Editing a minibinder against an MD-2-related lipid-recognition protein

Target, an MD-2-related lipid-recognition domain-containing protein from Ditrysia: MLRWVVLFCAVFALAKSQSTAVSKCRANPGNLPLNTHIEGCTIPPCGLPQLEDAVINISFKAPRDIQSMRTLATAYLSLGIISLPVPYDLEEQSVTCNFLTDAACPLDADQIAQYTLKMHIEKIFPVGISVTIEFRVVDQDNAPVLCLRVPVRIDPPRNNAAANNVVVGELEQY

Starting binder, 63 residues in two helices: DGMSEEEERFYQRQYELMKEAFRELIGQGLSEEDEEEAKRKFRELLEKFIRQFLYYMRKRKAQ

Computed backbone of the complex, before any changes:
């Protein structure tokens, strides 16, 4: 019995490391999701490699009946002690209902849904930039559904890019 | 690789959003000291973005 519980906890710990320590929003309303997991990240600041999609998995409970939803991203850029709130245009990824993985809109009140947001980290974003990103979801009436904040840092590309001399040589060519 | 037209449009969009956000921040009536520091930090940030943009634009033109 005790050995089985230890094995179960170890397996659960490996599976349950699918959580990222995100924070409540400060400037905007909205409940923290039931769970947030940014792939590759447990404790922020989360390193987001260039030329890859950042994959954010969100488990949330619908606070009411929802017909449709929109995801709004804001990057808070540090200008010293002052933060600059810059909207981040998610384009097609802003249509939240298209990215539910286990349900479809409309959602019923108290329904739990899984939402996967993919945000491509463009190569024009300078490596080493640290920002706090706010992800806010609102419904058809602009009423809050969820809100979270997470510190991130833009990292060099991985795979062939960061550790591969061939990629470095090509960049130095210009 | 250079910058695709889609990537260029995304950059231009984000660049304009950054400038607009900064104009609104300055318009809030910061102290002279805070405004000068914010301007300095914003110029440093923009320089990084512009340098990266120009690098990829030159790669595209060199084709």
């Amino acid at each position: 019995m005790l050995r089985w519980v230890v094995l179960f906890c170890a397996v659960f710990a490996l599976a349950k490391s699918q959580s990222t320590a995100v924070s409540k929003c400060r400037a905007n309303p909205g409940n923290l999701p039931l769970n947030t997991h940014i792939e590759g990240c447990t404790i922020p600041p989360c390193g987001l490699p260039q030329l890859e999609d950042a994959v954010i998995n969100i488990s949330f409970k619908a606070p009411r009946d929802i017909q449709s939803m929109r995801t709004l991203a804001t990057a808070y850029l540090s200008l010293g002690i002052i933060s600059l709130p810059v909207p981040y245009d998610l384009e097609e990824q802003s249509v939240t209902c298209n990215f539910l993985t286990d349900a479809a809109c409309p959602l019923d009140a108290d329904q739990i849904a899984q939402y996967t947001l993919k945000m491509h980290i463009e190569k024009i974003f300078p490596v080493g930039i640290s920002v706090t990103i706010e992800f806010r979801v609102v419904d058809q009436d602009n009423a809050p559904v969820l809100c979270l904040r997470v510190p991130v840092r833009i990292d060099p590309p991985r795979n062939n890019a960061a550790a591969n001399n061939v990629v470095v040589g090509e960049l130095e060519q210009y | 690789d250079g910058m695709s037209e889609e990537e260029e449009r995304f950059y231009q969009r984000q660049y304009e959003l950054m400038k607009e956000a900064f104009r609104e921040l300055i318009g809030q009536g910061l102290s002279e000291e805070d405004e000068e520091e914010a301007k300095r930090k914003f110029r440093e940030l923009l320089e990084k973005f512009i340098r990266q943009f120009l690098y990829y634009m030159r790669k595209r033109k060199a084709q």

The site had a hydrophobic stretch from target L77 to P87, mostly strand, followed by a loop carrying the acidic D89 and E91. Another target loop, E122 to P126, mixed charged and nonpolar side chains. All structures and binding effects here were computed, and none were measured.

Each round edited the best design so far, which I'll call the reference. In the rounds, residues numbered up to 63 are the binder's and higher ones are the target's, unless labelled otherwise.

Round 1 made F22A and K59N. F22, in helix 1, lay against target L79 and L84, while K59, in helix 2, had no lasting contact. Computed against the reference, the pair was negative for binding. A22 reached only L84, and neighbouring A21 lost V86. Since N59 made no contact either, the likely cost was removing a large ring from the hydrophobic stretch.

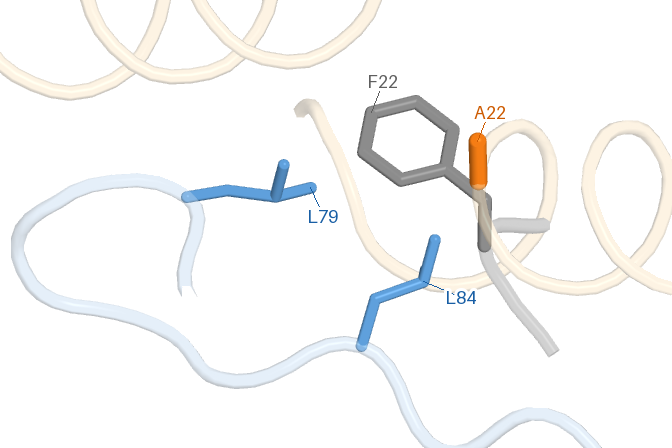
F22A beside target L79 and L84, with the old side chain gray, the new one orange and target residues blue. Throughout, dashed lines are the polar contacts of just the one model drawn; a bond that most other predictions lack is treated as absent in the text.

Round 2 tried L25F and F42V. L25 in helix 1 touched I82 and L84, and F42 in helix 2 touched L79 and L84. I'd call this a big loser for predicted binding. The variant had no reliable placement on the target. Enlarging one side chain and shrinking another around L84 may have spoiled the fit, but I couldn't separate the two effects.

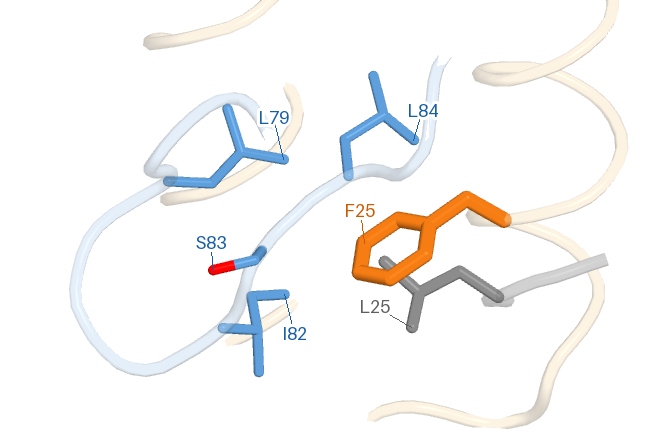
L25F with target L79, I82, S83 and L84.

Round 3 changed helix 1 with Y11F and R13Q. Y11 rested on I124, and R13 formed a salt bridge with D89. The pair was expected to leave the complex about as strong as before. F11 kept I124, while Q13 let go of D89 and Q14 lost its hydrogen bonds to the target backbone. Apparently neither the hydroxyl nor the salt bridge was essential, though new nonpolar contacts with I81, I82 and I124 may have compensated.

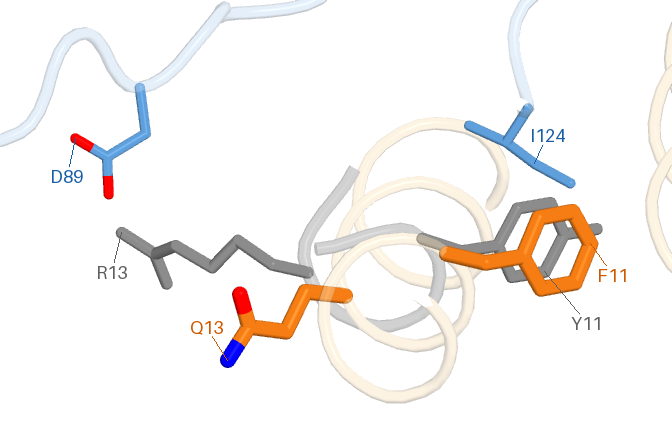
Y11F and R13Q with target I124 and D89.

Round 4 combined Y11I with Q52W. Y11 touched I124, as did Q52 in helix 2, which also hydrogen-bonded to the K123 backbone. Introducing these edits decreased predicted affinity. I11 only grazed I124, and W52 lay against P126, V127 and E170 instead. G2 and E7 lost K123, and M3 lost I124. The tryptophan's new contacts probably didn't make up for the looser hold on that loop.

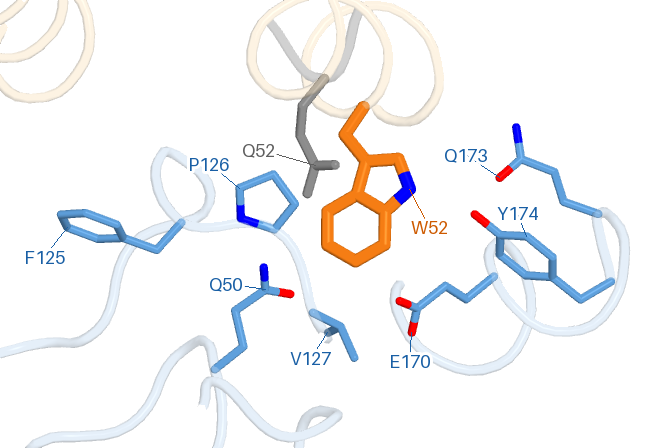
Q52W among target residues including F125, P126, V127 and E170.

Round 5 made Q52E and Y56F in helix 2, where Q52 held I124 and the K123 backbone, and Y56 leaned on K123. With these edits, modelled binding came out weaker than for the reference. F56 kept its contact and E52 still touched I124, but the backbone hydrogen bond went, along with E7's salt bridge to K123. Glutamate cannot donate that hydrogen bond, and its charge may sit poorly beside isoleucine.

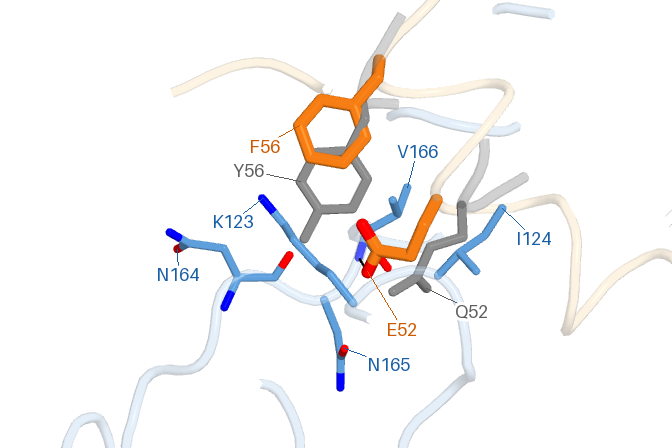
Q52E and Y56F near target K123, I124 and N165, with the old binder laid onto the new pose.

Round 6 brought Q14M and L45H. Q14 in helix 1 hydrogen-bonded to the backbone of P87 and D89, and L45 in helix 2 sat against L77. Predicted binding went down. M14 merely brushed V86, while H45 kept L77 and hydrogen-bonded to the S78 backbone. L17, A21 and F42 lost contacts along the hydrophobic stretch. Swapping polar and nonpolar character at both positions may have shifted the helices there.

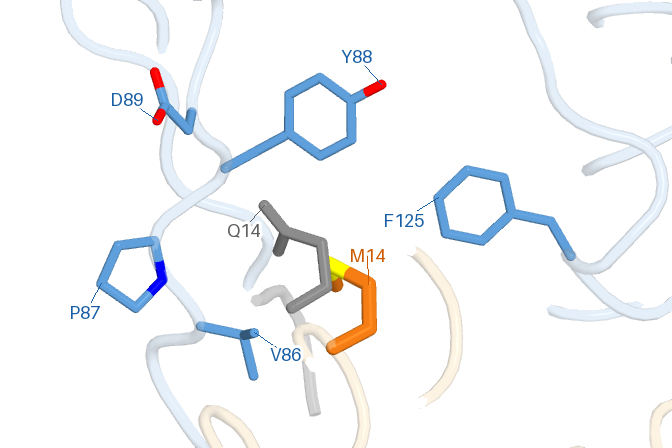
Q14M with target V86, P87, Y88, D89 and F125.

Round 7 tested F10I and E37I. F10 in helix 1 touched Y88, E122 and F125, whereas E37 in helix 2 had no stable partner. Computed against the reference, the result was strongly positive for binding, and this became the new reference. I10 kept E122, and I37 lightly touched L79. Q14 now reached F125, M18 reached L77, and D1 hydrogen-bonded to K123 through the backbone, though L17 lost P87. A smaller residue at 10 may have let helix 1 settle, and removing a charge near L79 may also have helped. Neither edit was tested alone.

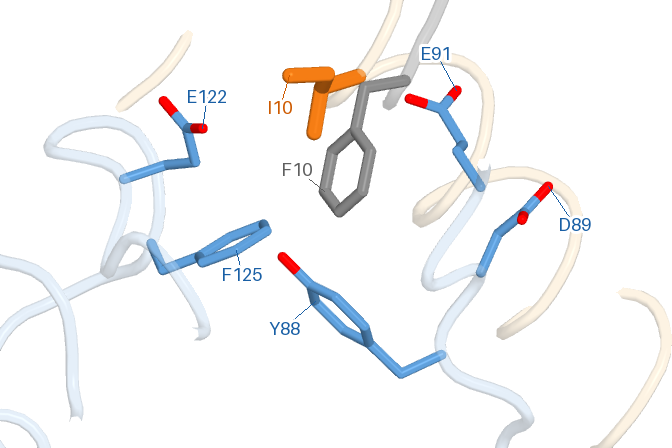
F10I with target Y88, D89, E91, E122 and F125.

Round 8 added E7M and L25F, both in helix 1. E7 formed a salt bridge with K123 while sitting near the like-charged E122, and L25 touched I82 and L84. I'd call the pair a heavy loser for predicted binding. M7 lay along K123 and I124, F25 kept both of leucine's partners, and M18 lost L77. Losing the salt bridge or crowding the strand could have hurt, but the contacts didn't explain so large a drop.

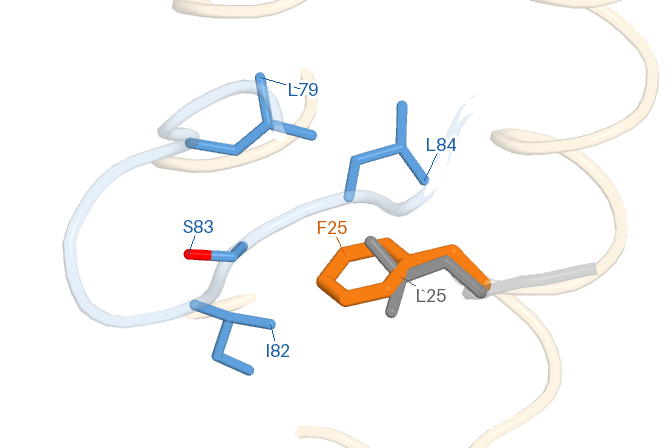
L25F beside target L79, I82, S83 and L84.

Round 9 made D34E and Q52V in helix 2. D34 touched I81, and Q52 contacted I124 and P126 besides hydrogen-bonding to the K123 backbone. These edits were expected to strengthen the complex, and both were carried into the reference. E34 only skimmed I81. V52 kept I124 and P126 without the hydrogen bond, E7 lay closer along K123, and D1 lost its bond there. My guess is that a compact nonpolar side chain suited I124 and P126, although D34E may have contributed.

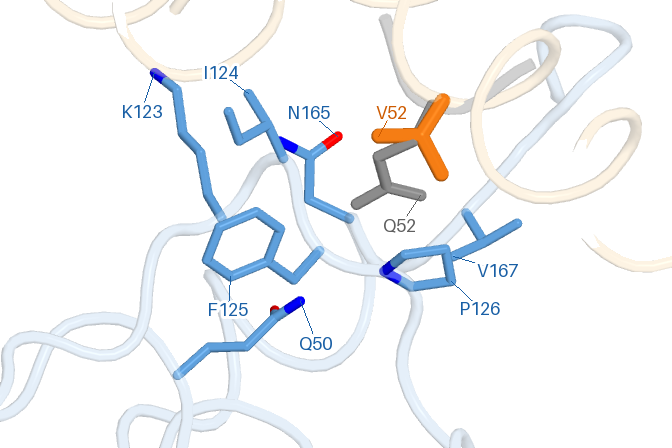
Q52V among target residues including K123, I124, F125 and P126.

Round 10 paired R13L with Y56Q. R13 had its salt bridge to D89, and Y56 rested against K123. Introducing the pair sharply decreased predicted affinity, and no dependable pose emerged. Since round 3 had tolerated losing that salt bridge, I suspect the missing ring at 56, though leucine beside an acidic loop could also have been costly.

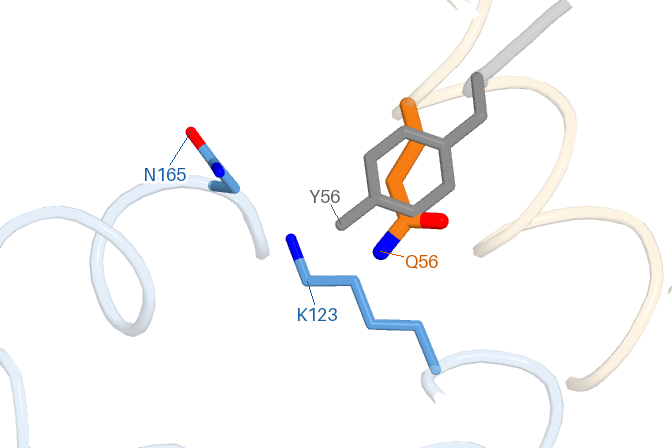
Y56Q with target K123 and N165.

Round 11 tried L25V and E34L. L25 covered I82 and L84, and E34 had only a glancing contact with I81. With these edits, computed binding came out far weaker than for the reference, and the binder's placement was uncertain. Valine is shorter than leucine and less favorable in a helix, so it may have fitted poorly here. E34L could share the blame.

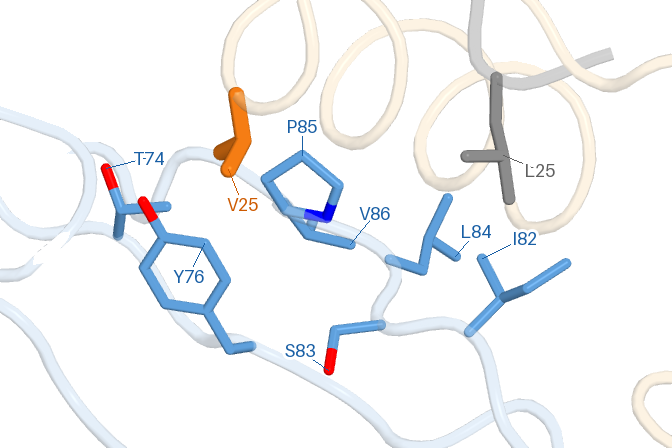
L25V near target I82, L84 and V86, with the variant laid onto the earlier design's pose.

Round 12 made M3L and E6K. M3, in the N-terminal loop, touched I124, and E6 in helix 1 sat near the like-charged E91. Predicted binding stayed put, so the reference was kept. L3 preserved the I124 contact, K6 found no regular partner, and K41 lost G80. The apparent repulsion at position 6 probably mattered little.

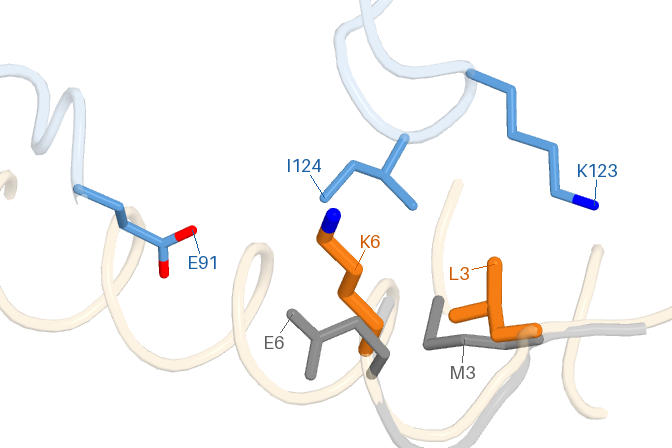
M3L and E6K with target E91, K123 and I124.

Round 13 changed the N-terminus with D1G and G2A. D1 just reached K123, and G2 hydrogen-bonded to it through the backbone. Computed against the reference, the outcome was flat for binding. Both G1 and A2 made backbone hydrogen bonds with K123, which plausibly depended little on these side chains.

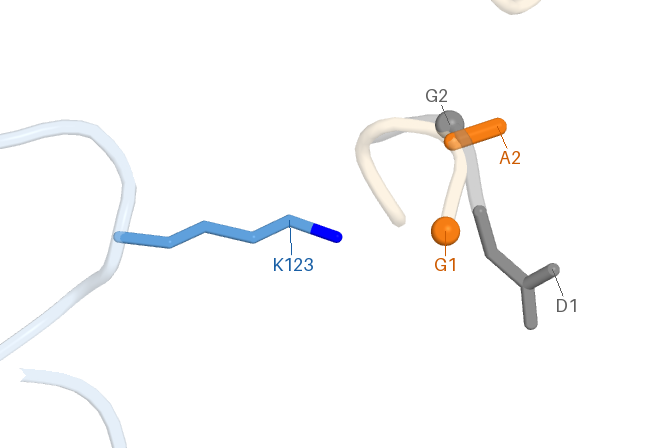
D1G and G2A with target K123.

Round 14 tested K48A and V52R in helix 2. K48 lay against P126, and V52 against I124 and P126. I'd call this a loser for predicted binding. A48 hardly reached P126. R52 kept P126 and restored the hydrogen bond to the K123 backbone, but gave up I124. That bond was apparently not enough to pay for a long, charged side chain in a nonpolar spot.

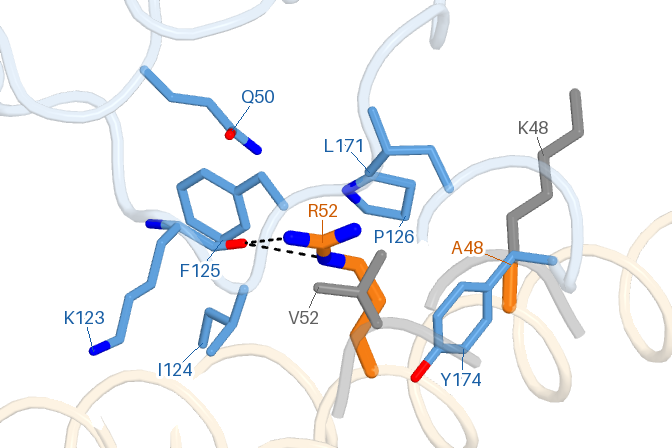
V52R and K48A among target residues including K123, I124, F125 and P126.

Round 15 repeated K48A, this time with R58E. K48 touched P126, and R58, late in helix 2, had no persistent contact. The pair was expected to leave the complex essentially unchanged. A48 still touched P126, and E58 stayed clear of the target. Alanine thus seemed sufficient at 48, pointing to V52R as the likelier cause of the previous round's loss.

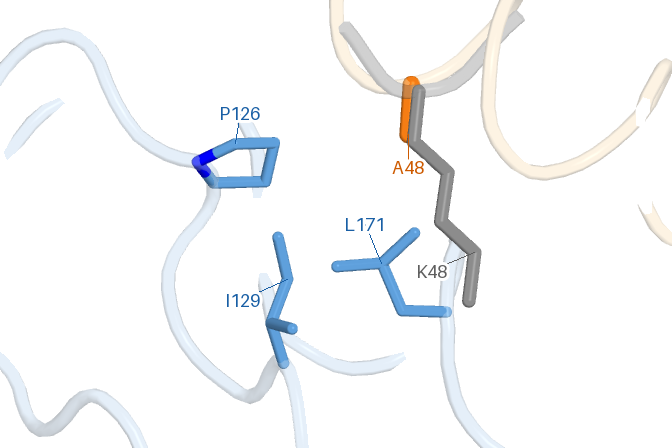
K48A with target P126, I129 and L171.

Round 16 made F22Y and I37V. F22 sat against L79 and L84, and I37 was at the edge of L79. Introducing these edits greatly decreased predicted affinity and left no trustworthy pose. Tyrosine may have pushed a hydroxyl into a greasy contact, which would fit round 1 in suggesting that 22 needed nonpolar bulk. Shortening I37 could also have mattered.

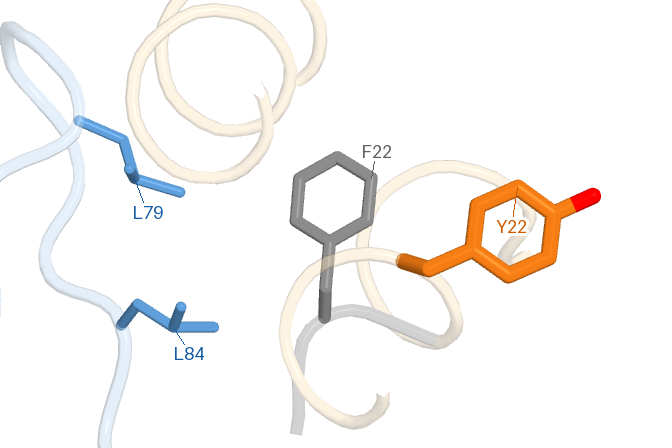
F22Y with target L79 and L84, the variant laid onto the earlier design's pose.

Round 17 combined R13N and F42V. R13 paired with D89, and F42 spanned L79 and L84. With these edits, modelled binding came out much weaker than for the reference. N13 still hydrogen-bonded to D89, but V42 reached only L79, and F22 lost both leucines. I infer that the ring at 42 supported F22 as well as touching the target, consistent with round 2.

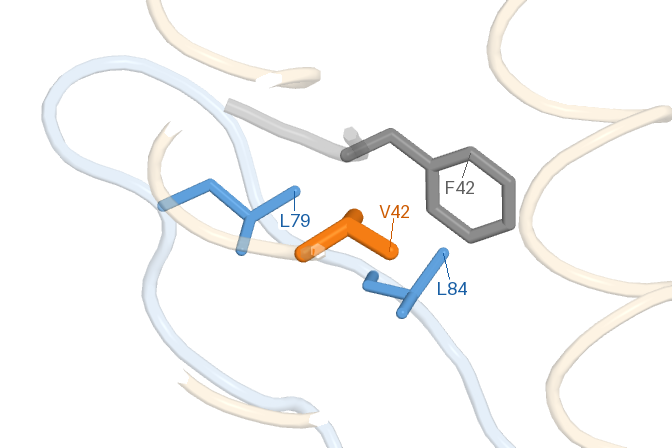
F42V with target L79 and L84.

Round 18 tried I10H and Y11I in helix 1. I10 touched E122 and I124, and Y11 touched I124. Predicted binding went down steeply. H10 contacted Y88 and E91 and hydrogen-bonded to E122 and the D89 backbone, while I11 kept I124. However, R9 lost a salt bridge with E91, and E7 no longer lay along K123. A ring at 10 may have displaced the helix despite its extra bonds, but Y11I had also appeared in round 4's loss.

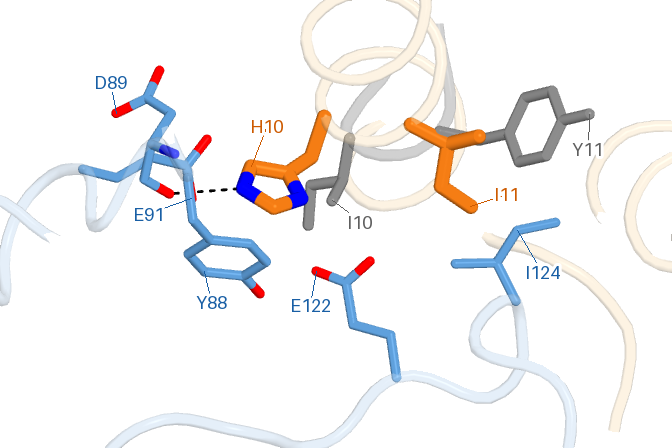
I10H and Y11I with target Y88, D89, E91, E122 and I124.

The best design overall came from round 9. It carried F10I, D34E, E37I and Q52V, and was predicted to bind far better than the start, with a confidently modelled interface.

Final binder: DGMSEEEERIYQRQYELMKEAFRELIGQGLSEEEEEIAKRKFRELLEKFIRVFLYYMRKRKAQ

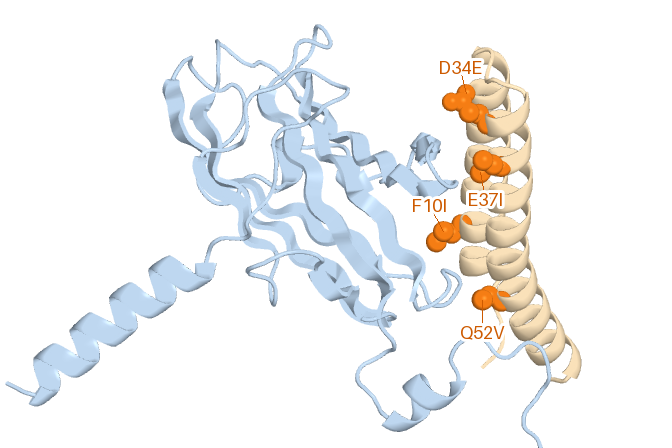
The final complex, with the target pale blue, the binder pale orange and side chains that differ from the start as orange spheres.

Allowing that every edit came with a partner, the predictions favored a well-fitted nonpolar face over target L79, I82 and L84, built from binder F22, L25 and F42. Every variant that changed one of those three fared worse. At target E122 to P126, they favored compact nonpolar residues at binder 10 and 52, with aromatic rings kept at 11 and 56. They also favored the combinations keeping E7 beside target K123, Q14 near the P87 and D89 backbone, and L45 against L77. I37 and E34 came with the gains but held no steady contact in the final model, so their roles remained unclear.

Binder positions 1 to 3, 6, 48 and 58 tolerated the changes tried, and 13 accepted glutamine in one pairing. The predictions argued against resizing the residues on the hydrophobic stretch or making them polar, putting a ring at 10, and placing bulk or charge at 52.